Mutating a minibinder against an Oscillospiraceae phosphoesterase

Target, a phosphoesterase from Oscillospiraceae (possibly one domain of it): MRIVVFSDSHNEFFAIKRILDLNQGRADLFLHLGDGNREFEDIRDLYPGCAFLGVAGNCDRLCREKGEREFTEGGVRILMTHGHAYGVKNGLSSLVREAEKRGIGLVLYGHTHHAKITRQDGVVLFNPGTLRPSCDQTATYGIVDLVDGAINCKIVEA

Starting binder: MTEEEERRGERRVDRSQRIVERLSGKFDEEDREEILRRFREAKEFWLKYIQKASNATSYGDVRKYIKAARRERRKERRRRD

Co-folded model of the target and the binder:
Amino acid sequence: MRIVVFSDSHNEFFAIKRILDLNQGRADLFLHLGDGNREFEDIRDLYPGCAFLGVAGNCDRLCREKGEREFTEGGVRILMTHGHAYGVKNGLSSLVREAEKRGIGLVLYGHTHHAKITRQDGVVLFNPGTLRPSCDQTATYGIVDLVDGAINCKIVEA
Amino acid sequence: MTEEEERRGERRVDRSQRIVERLSGKFDEEDREEILRRFREAKEFWLKYIQKASNATSYGDVRKYIKAARRERRKERRRRD
């Protein structure tokens, strides 16, 4: 099971398109973690043969996307959220507690624009970073491989 | 409808069945329906707009063609209703 995840695209449509072109032959699911719903919806229409889910970020005010989603794949319970509702810029404690409470094994979050893999209290928390280039940050996305309940997260330069 | 447009529609149906077969996990009904709705709603009329959008080199042009395709989708839904 391969999941491709990206977040905080901030109008970087062609970055998402390149990710789709590189991964549509192998990825089973594409996830957008918020702050770029317009370009994500445009991508969804260009790739009708791909599976997509998204959540709304704090900058997606007119978006009708859910604030978060929870599902199980590859034997892992997954929470996807933009993370702003959990205060992730101030640390992951609220997300870890919520994940423990719900039995979540993998949390996919964004908002901080910092690609990061964290393992805490039996939970994997993965931020794929942002697709918006800047002088201080490399644009990145994530690949999650789920194999027999094992979670493998990889940060990939966009 | 051209033969290429029909073949693209057939490839999307085949691919969506394989994806549904591999997505064996537990999604809530709304999320599962969202995934499956995209596969069911492909129509040949807007495939040419989608092809033009895919070949565009500026996001402005991409948006132009996608908006045109969405207008055709809304017209088609109204005729069925």
């Amino acid at each position: 099971m391969r999941i491709v995840v990206f977040s905080d695209s901030h109008n970087e449509f062609f970055a998402i398109k390149r990710i789709l072109d590189l991964n549509q032959g192998r990825a089973d699911l594409f996830l957008h973690l918020g702050d770029g719903n317009r370009e994500f919806e445009d991508i969804r229409d260009l790739y009708p043969g791909c599976a997509f889910l998204g959540v709304a970020g704090n900058c997606d005010r007119l978006c009708r996307e859910k604030g978060e989603r929870e599902f199980t794949e590859g034997g892992v319970r997954i929470l996807m959220t933009h993370g702003h509702a959990y205060g992730v810029k101030n640390g992951l404690s609220s997300l870890v507690r919520e994940a423990e409470k719900r039995g979540i094994g993998l949390v996919l979050y964004g908002h901080t624009h910092h690609a990061k893999i964290t393992r805490q209290d039996g939970v994997v928390l993965f931020n794929p970073g942002t697709l918006r280039p800047s002088c201080d940050q490399t644009a990145t996305y994530g690949i999650v491989d789920l194999v027999d309940g094992a979670i493998n997260c990889k940060i990939v330069e966009a | 409808m051209t033969e290429e447009e029909e073949r693209r529609g057939e490839r999307r149906v085949d691919r969506s069945q394989r994806i549904v077969e591999r997505l064996s996990g537990k999604f809530d009904e709304e999320d599962r329906e969202e995934i499956l709705r995209r596969f069911r709603e492909a129509k040949e009329f807007w495939l040419k707009y989608i092809q033009k959008a895919s070949n565009a080199t500026s996001y402005g042009d991409v948006r132009k063609y996608i908006k045109a395709a969405r207008r055709e989708r809304r017209k088609e839904r109204r005729r069925r209703d």

All structures here are computed, and every stated effect on binding comes from calculation rather than experiment.

How does the starting binder respond to S16A, I19T, K26Q and Y59L?

Result: Predicted binding is stronger, and all four mutations carry forward. In a shifted pose, binder A16 rests on target G49 and C50, T19 meets target A51, and Q26 lies against target F71 while hydrogen bonding to the T72 backbone. Binder L59 trades tyrosine's hydrogen bond with target D42 for packing on target F14 and K17. Added nonpolar contact may help, but no single mutation can be credited.

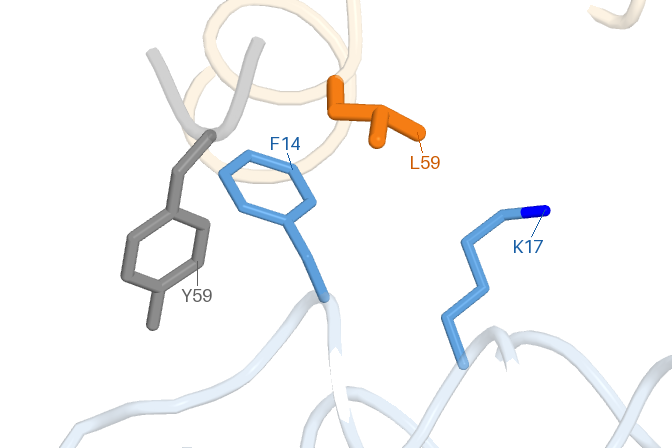
Y59L near target F14 and K17, with the old binder laid onto the new pose; in close-ups, old side chains are gray, new ones orange and target residues blue. The close-ups each come from a single predicted structure, whose polar contacts are dashed; the text follows the consensus of the predictions, so the two can differ.

What happens when the best design so far receives Q26I, R63K and I66Y?

Result: The mutant underperforms badly in silico, with no reliable pose to inspect. Isoleucine cannot make binder Q26's side-chain hydrogen bond, lysine alters R63's salt bridge partner for target D42, and tyrosine may crowd target D42 and L46, where I66 sits. Any could be responsible.

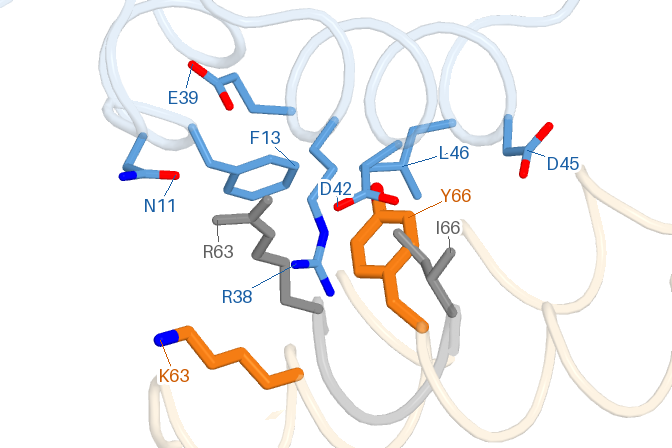
I66Y and R63K laid onto the earlier design's pose, near target D42, D45 and L46.

What is the effect of A42E with R63K?

Result: The pair is predicted to be harmful. Binder R63, on helix 4, packs against target F13 and E39 and pairs with D42, whereas lysine only grazes D42. This suggests that arginine's reach and broad charged tip matter. Binder E42 makes little contact, much like the alanine.

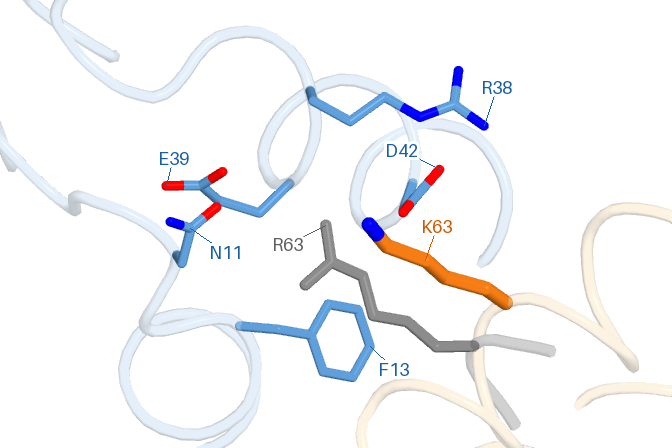
R63K near target F13, E39 and D42.

How do L23D, Q26G and R63E fare together?

Result: Predicted binding is much weaker, and the pose shifts. Binder L23 covers target L29, L53, F71 and E73, but aspartate abandons this largely hydrophobic patch. Binder G26 keeps only a backbone hydrogen bond to target T72, and E63 probably repels target D42, its former salt bridge partner.

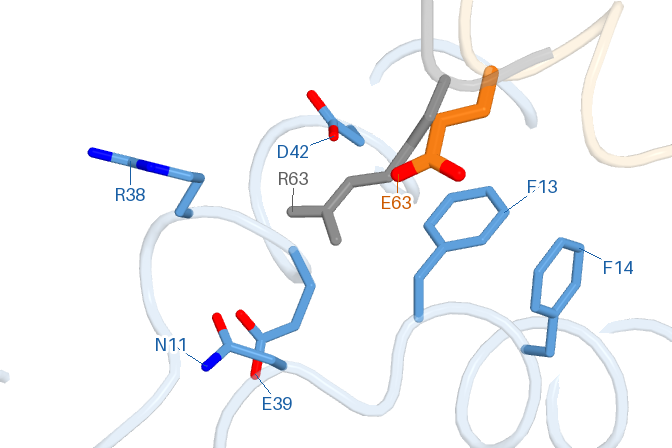
R63E near target R38, E39 and D42.

What comes of F27L and A42G?

Result: The pair is predicted to be harmless but no improvement, so it is not kept. Binder F27, in the loop after helix 1, packs on target L53 and F71, while leucine just brushes L53. New contacts from binder T19 to target D28 and L29 may compensate. Binder position 42 contributes little either way.

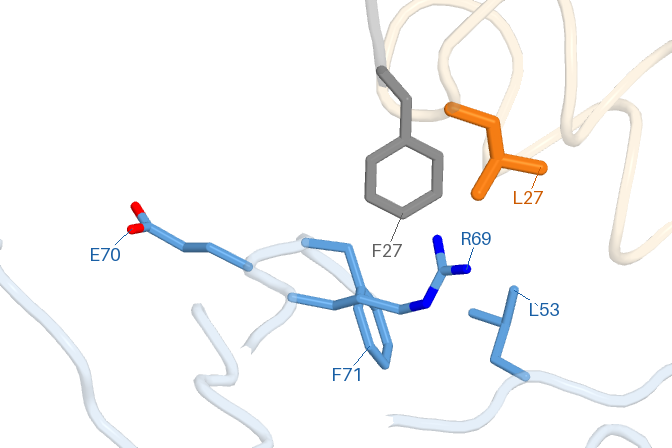
F27L near target L53 and F71.

How does the calculation judge F45V with L59Y?

Result: It disfavors them. Valine loses binder F45's packing on target D45. Binder Y59 regains its hydrogen bond to target D42 and packs on target F13 and E39, but leaves F14 and K17. Restoring a hydrogen bond does not guarantee a net predicted gain.

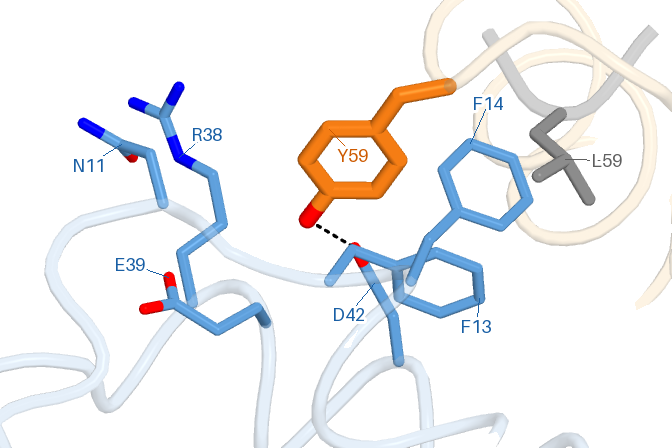
L59Y near target F13, E39 and D42, with the old binder laid onto the new pose.

What do V13F, F39I and I66L do?

Result: This mutant outperforms the best design so far in silico and replaces it. Binder F13, on helix 1, covers target P48 as well as G49, plausibly because a flat ring suits this exposed loop. Binder I39 stays marginal, and L66 retains the packing on target D42 and L46. Salt bridges also form from binder D28 and R38 to target K66 and D45, respectively, so the credit cannot be assigned.

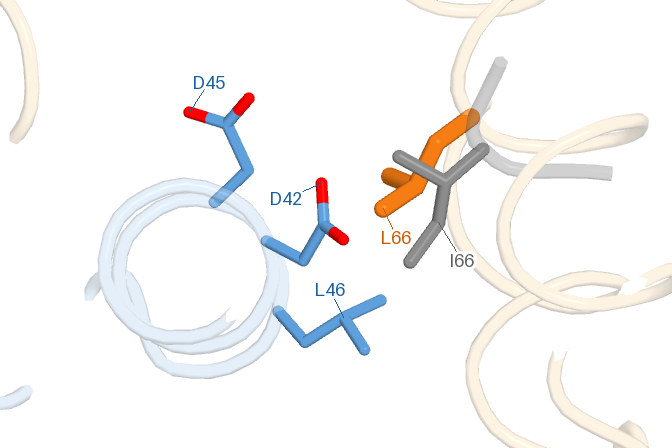
I66L near target D42, D45 and L46.

How does this new background take E6R and L59Y?

Result: The mutant is predicted to bind far more weakly. Binder position 6 has no lasting target contact with either residue. Binder Y59 adds hydrogen bonds to target E39 and D42, yet binder F13, A16 and W46 lose contacts. Tyrosine may hold helix 4 in a position that suits the rest of the interface poorly.

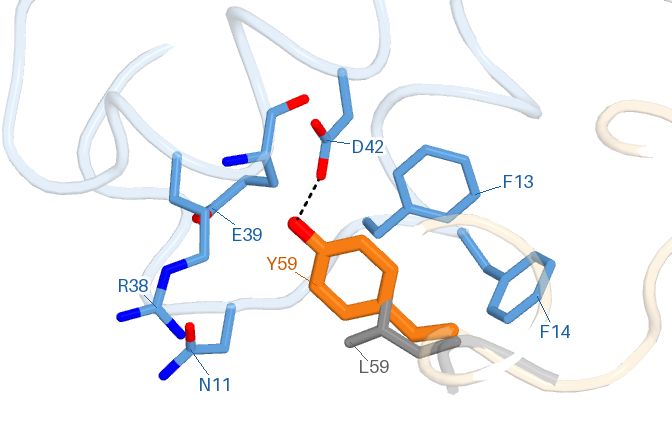
L59Y near target F13, E39 and D42.

What follows from R22H and A53I?

Result: The calculation strongly disfavors them. The shorter, mostly neutral histidine loses binder R22's salt bridge to target E73. Binder I53 gains packing on target L46, but binder W46 and L47 lose their hold on target D45 and P48, perhaps because the added bulk displaces helix 3.

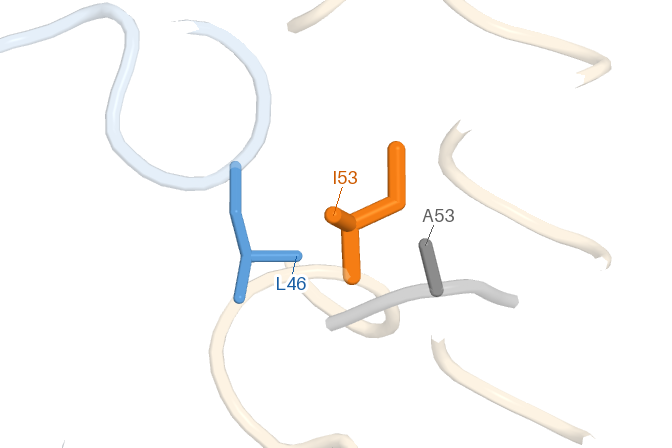
A53I near target L46, with the old binder laid onto the new pose.

Where do V20I and I35K leave the design?

Result: They are predicted to be helpful, and both are kept. Binder positions 20 and 35 make only glancing contact before and after, near target A51 and F52. Binder R22 gains packing on target E73, while binder D31 loses a salt bridge to target K66. These contacts do not explain the gain.

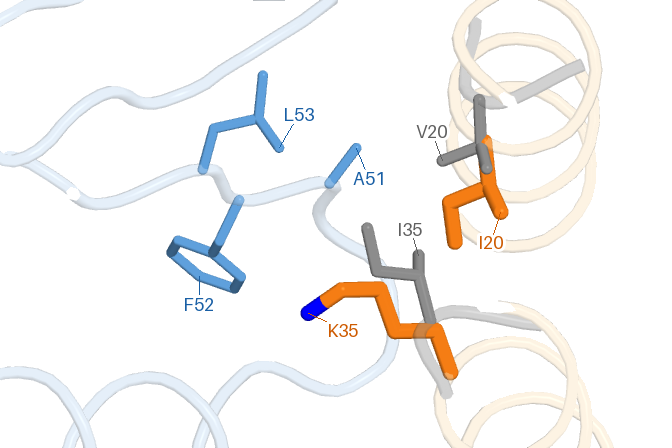
I35K and V20I near target A51, F52 and L53.

What is predicted for R12I with A56N?

Result: Much weaker binding. Binder R12 hydrogen bonds to target Q24 and packs on Q24 and G49. Isoleucine packs on target Q24 and G25 but cannot supply that bond, a plausible cost. Binder N56 also loses alanine's faint contact with target F14.

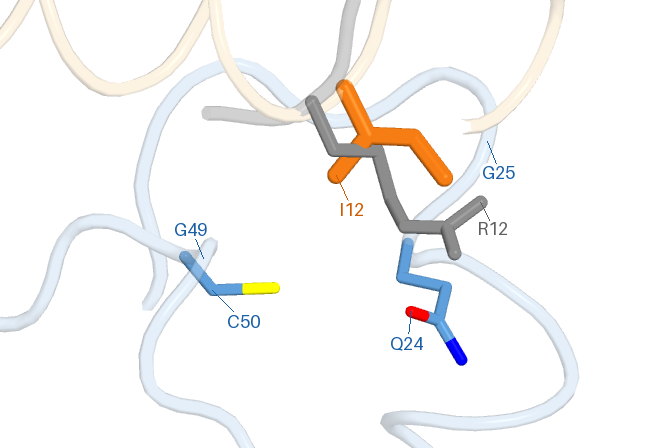
R12I near target Q24, G25 and G49.

How does F27L behave alongside R63G?

Result: In silico, the mutant underperforms by a wide margin. Binder L27 again loosens contact with target L53, and glycine removes binder R63's salt bridge to target D42 while probably destabilizing helix 4. Since F27L is tolerated in an earlier background, R63G is the likelier cause.

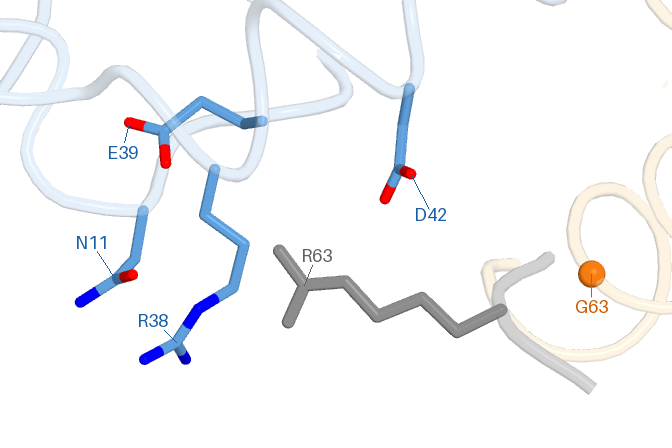
R63G near target R38, E39 and D42.

What happens with R12H, R15E, A16L and T57P?

Result: The set is predicted to be very harmful, and no dependable pose emerges. Binder R15 pairs with target D28, which glutamate would repel. Leucine may not fit where binder A16 lies against target C50 and A51. Binder H12 shortens the side chain reaching target Q24, and P57 stiffens a loop. Their effects cannot be separated.

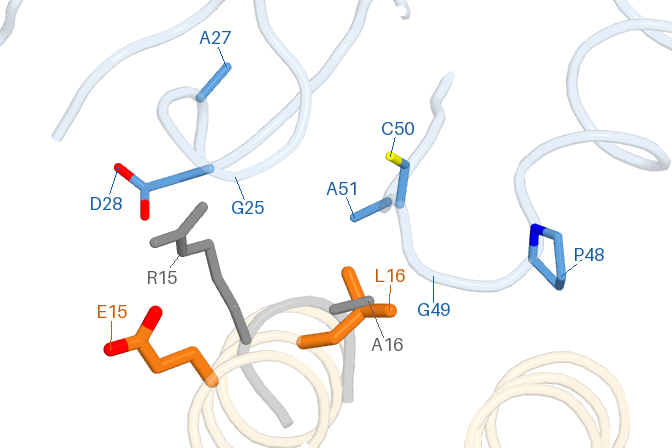
R15E and A16L near target D28, C50 and A51.

And R12H combined with F27A and I50L?

Result: Predicted binding is far weaker. Binder H12 still packs on target Q24 and G49 and hydrogen bonds to the Q24 backbone. However, binder A27 no longer reaches target L53, and L50 moves from target L46 to P48. Lost hydrophobic coverage is a reasonable explanation.

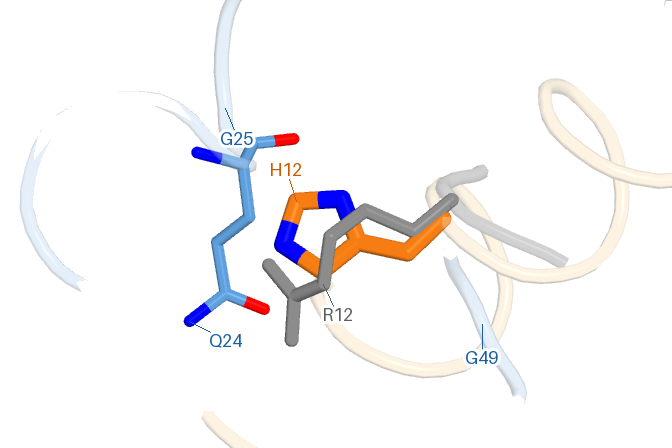
R12H near target Q24, G25 and G49.

How do I50F and L59E change things?

Result: The mutant is strongly disfavored by the calculation. Binder F50 loses isoleucine's packing on target L46, and nearby binder W46 and L47 lose contacts too, suggesting a poor fit for the ring. Binder E59 leaves target F13 for F14, placing a charge against an aromatic surface.

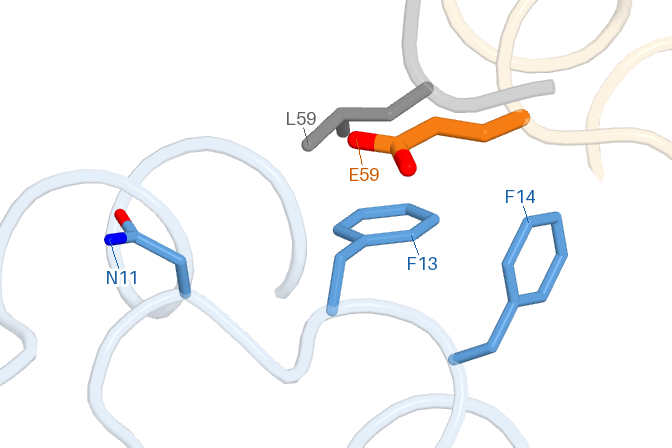
L59E near target F13 and F14.

What is the outcome of F13K, F27W and R38H?

Result: The mutant is predicted to bind much more weakly. Lysine gives up most of binder F13's contact with target P48 and G49, while binder W27 still packs on target L53. Binder H38 exchanges a salt bridge to target D45 for packing on target R44 and P48 and a hydrogen bond to the R44 backbone. The lost ring and lost charge pair may both matter.

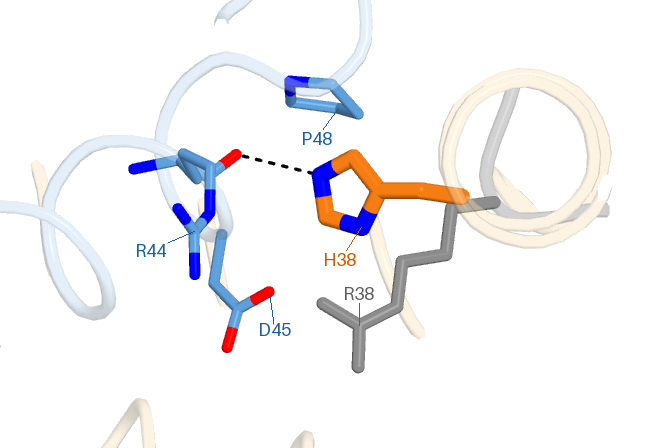
R38H near target R44, D45 and P48.

What do R63E and R73A do together?

Result: They are predicted to be highly damaging. Binder R63 and R73 form salt bridges with target D42 and D45, respectively, and both bridges disappear. Binder E63 makes no lasting contact. Helix 4 appears to need positive charge facing this acidic stretch.

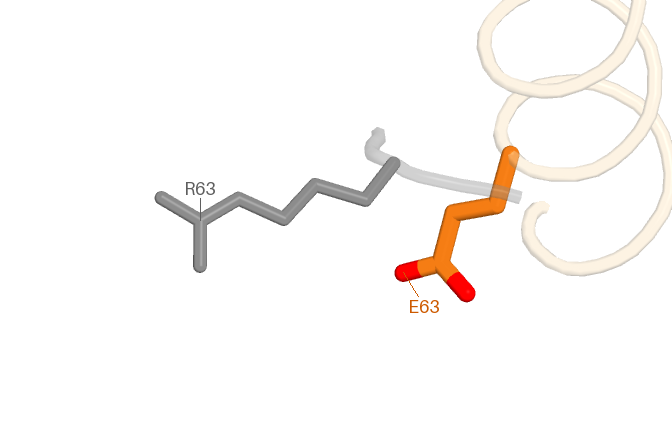
R63E, with the old binder laid onto the new pose and no target residue close enough to draw.

How does the design respond to G9Q and A42G?

Result: The calculation favors the pair, which is kept. Binder position 9 stays off the target, and G42 touches target P48 less than alanine does. Elsewhere, binder I20 gains packing on target A51, while binder R12 leaves target G49. The contacts offer no clear reason, though replacing glycine at position 9 may steady helix 1.

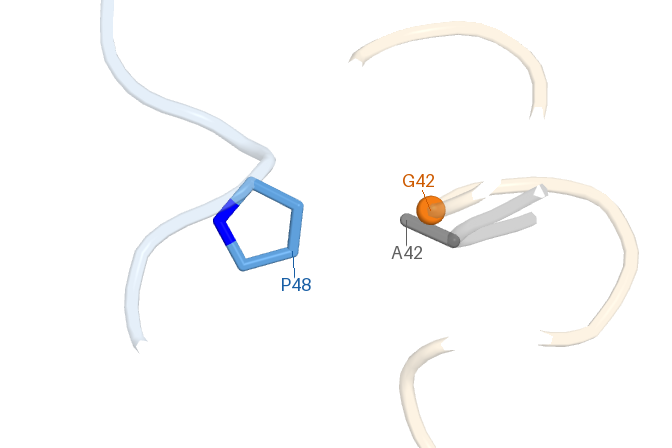
A42G near target P48.

What results from A16F, R22E, L47K and A56Y?

Result: The mutant greatly underperforms in silico, and its pose shifts. Binder F16 lies on target M1, D28 and E73 instead of C50 and A51, suggesting that it is too large for alanine's site. Binder E22 loses the salt bridge to target E73, K47 loses the packing on target P48, and Y56 only skims target F14.

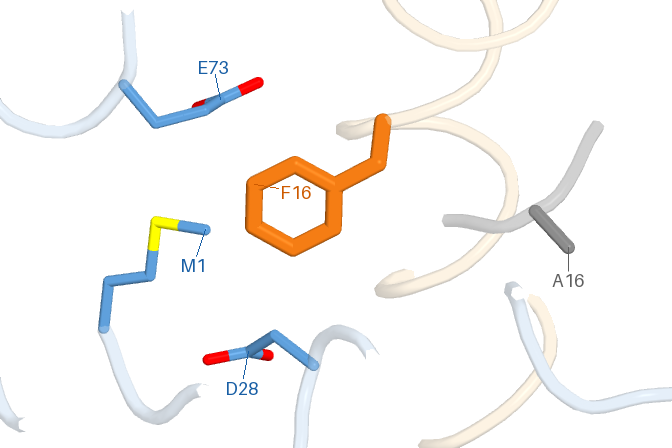
A16F near target M1, D28 and E73, with the old binder laid onto the new pose.

The best design overall carries G9Q, V13F, S16A, I19T, V20I, K26Q, I35K, F39I, A42G, Y59L and I66L. It has a confidently modelled interface and is predicted to bind far more tightly than the starting binder.

Final binder: MTEEEERRQERRFDRAQRTIERLSGQFDEEDREEKLRRIREGKEFWLKYIQKASNATSLGDVRKYLKAARRERRKERRRRD

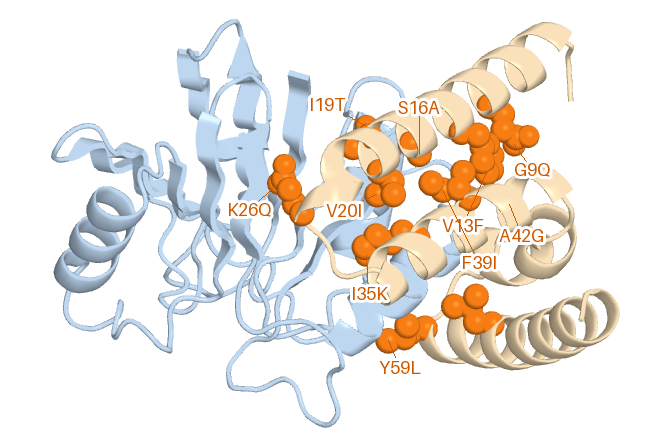
The final complex, with the target pale blue, the binder pale orange and side chains that differ from the start as orange spheres.

What does this target want from a binder? The predictions favor arginines at binder positions 38, 63, 70 and 73, facing target D42 and D45. The evidence is strongest at 63, where every mutant with lysine, glutamate or glycine fares worse. They also favor keeping binder R12, R15 and R22 opposite target Q24, D28 and E73, respectively, and Q26 for the target T72 backbone.

Between these polar contacts, the predictions favor closely fitted nonpolar side chains. Binder F13, W46, L47 and I50 cover the target stretch from D45 to G49, while small A16 and T19 lie against target A51. Binder L23 and F27 cover the patch formed by target L29, L53 and F71, and binder L59 and L66 meet target F13 and L46, respectively.

The changes to avoid are acids opposite the target's acids, charges at binder positions 13, 23, 47 and 59, extra bulk at 16, 50, 53 and 66, and tyrosine at 59. Because every mutant combines mutations, these preferences remain inferences.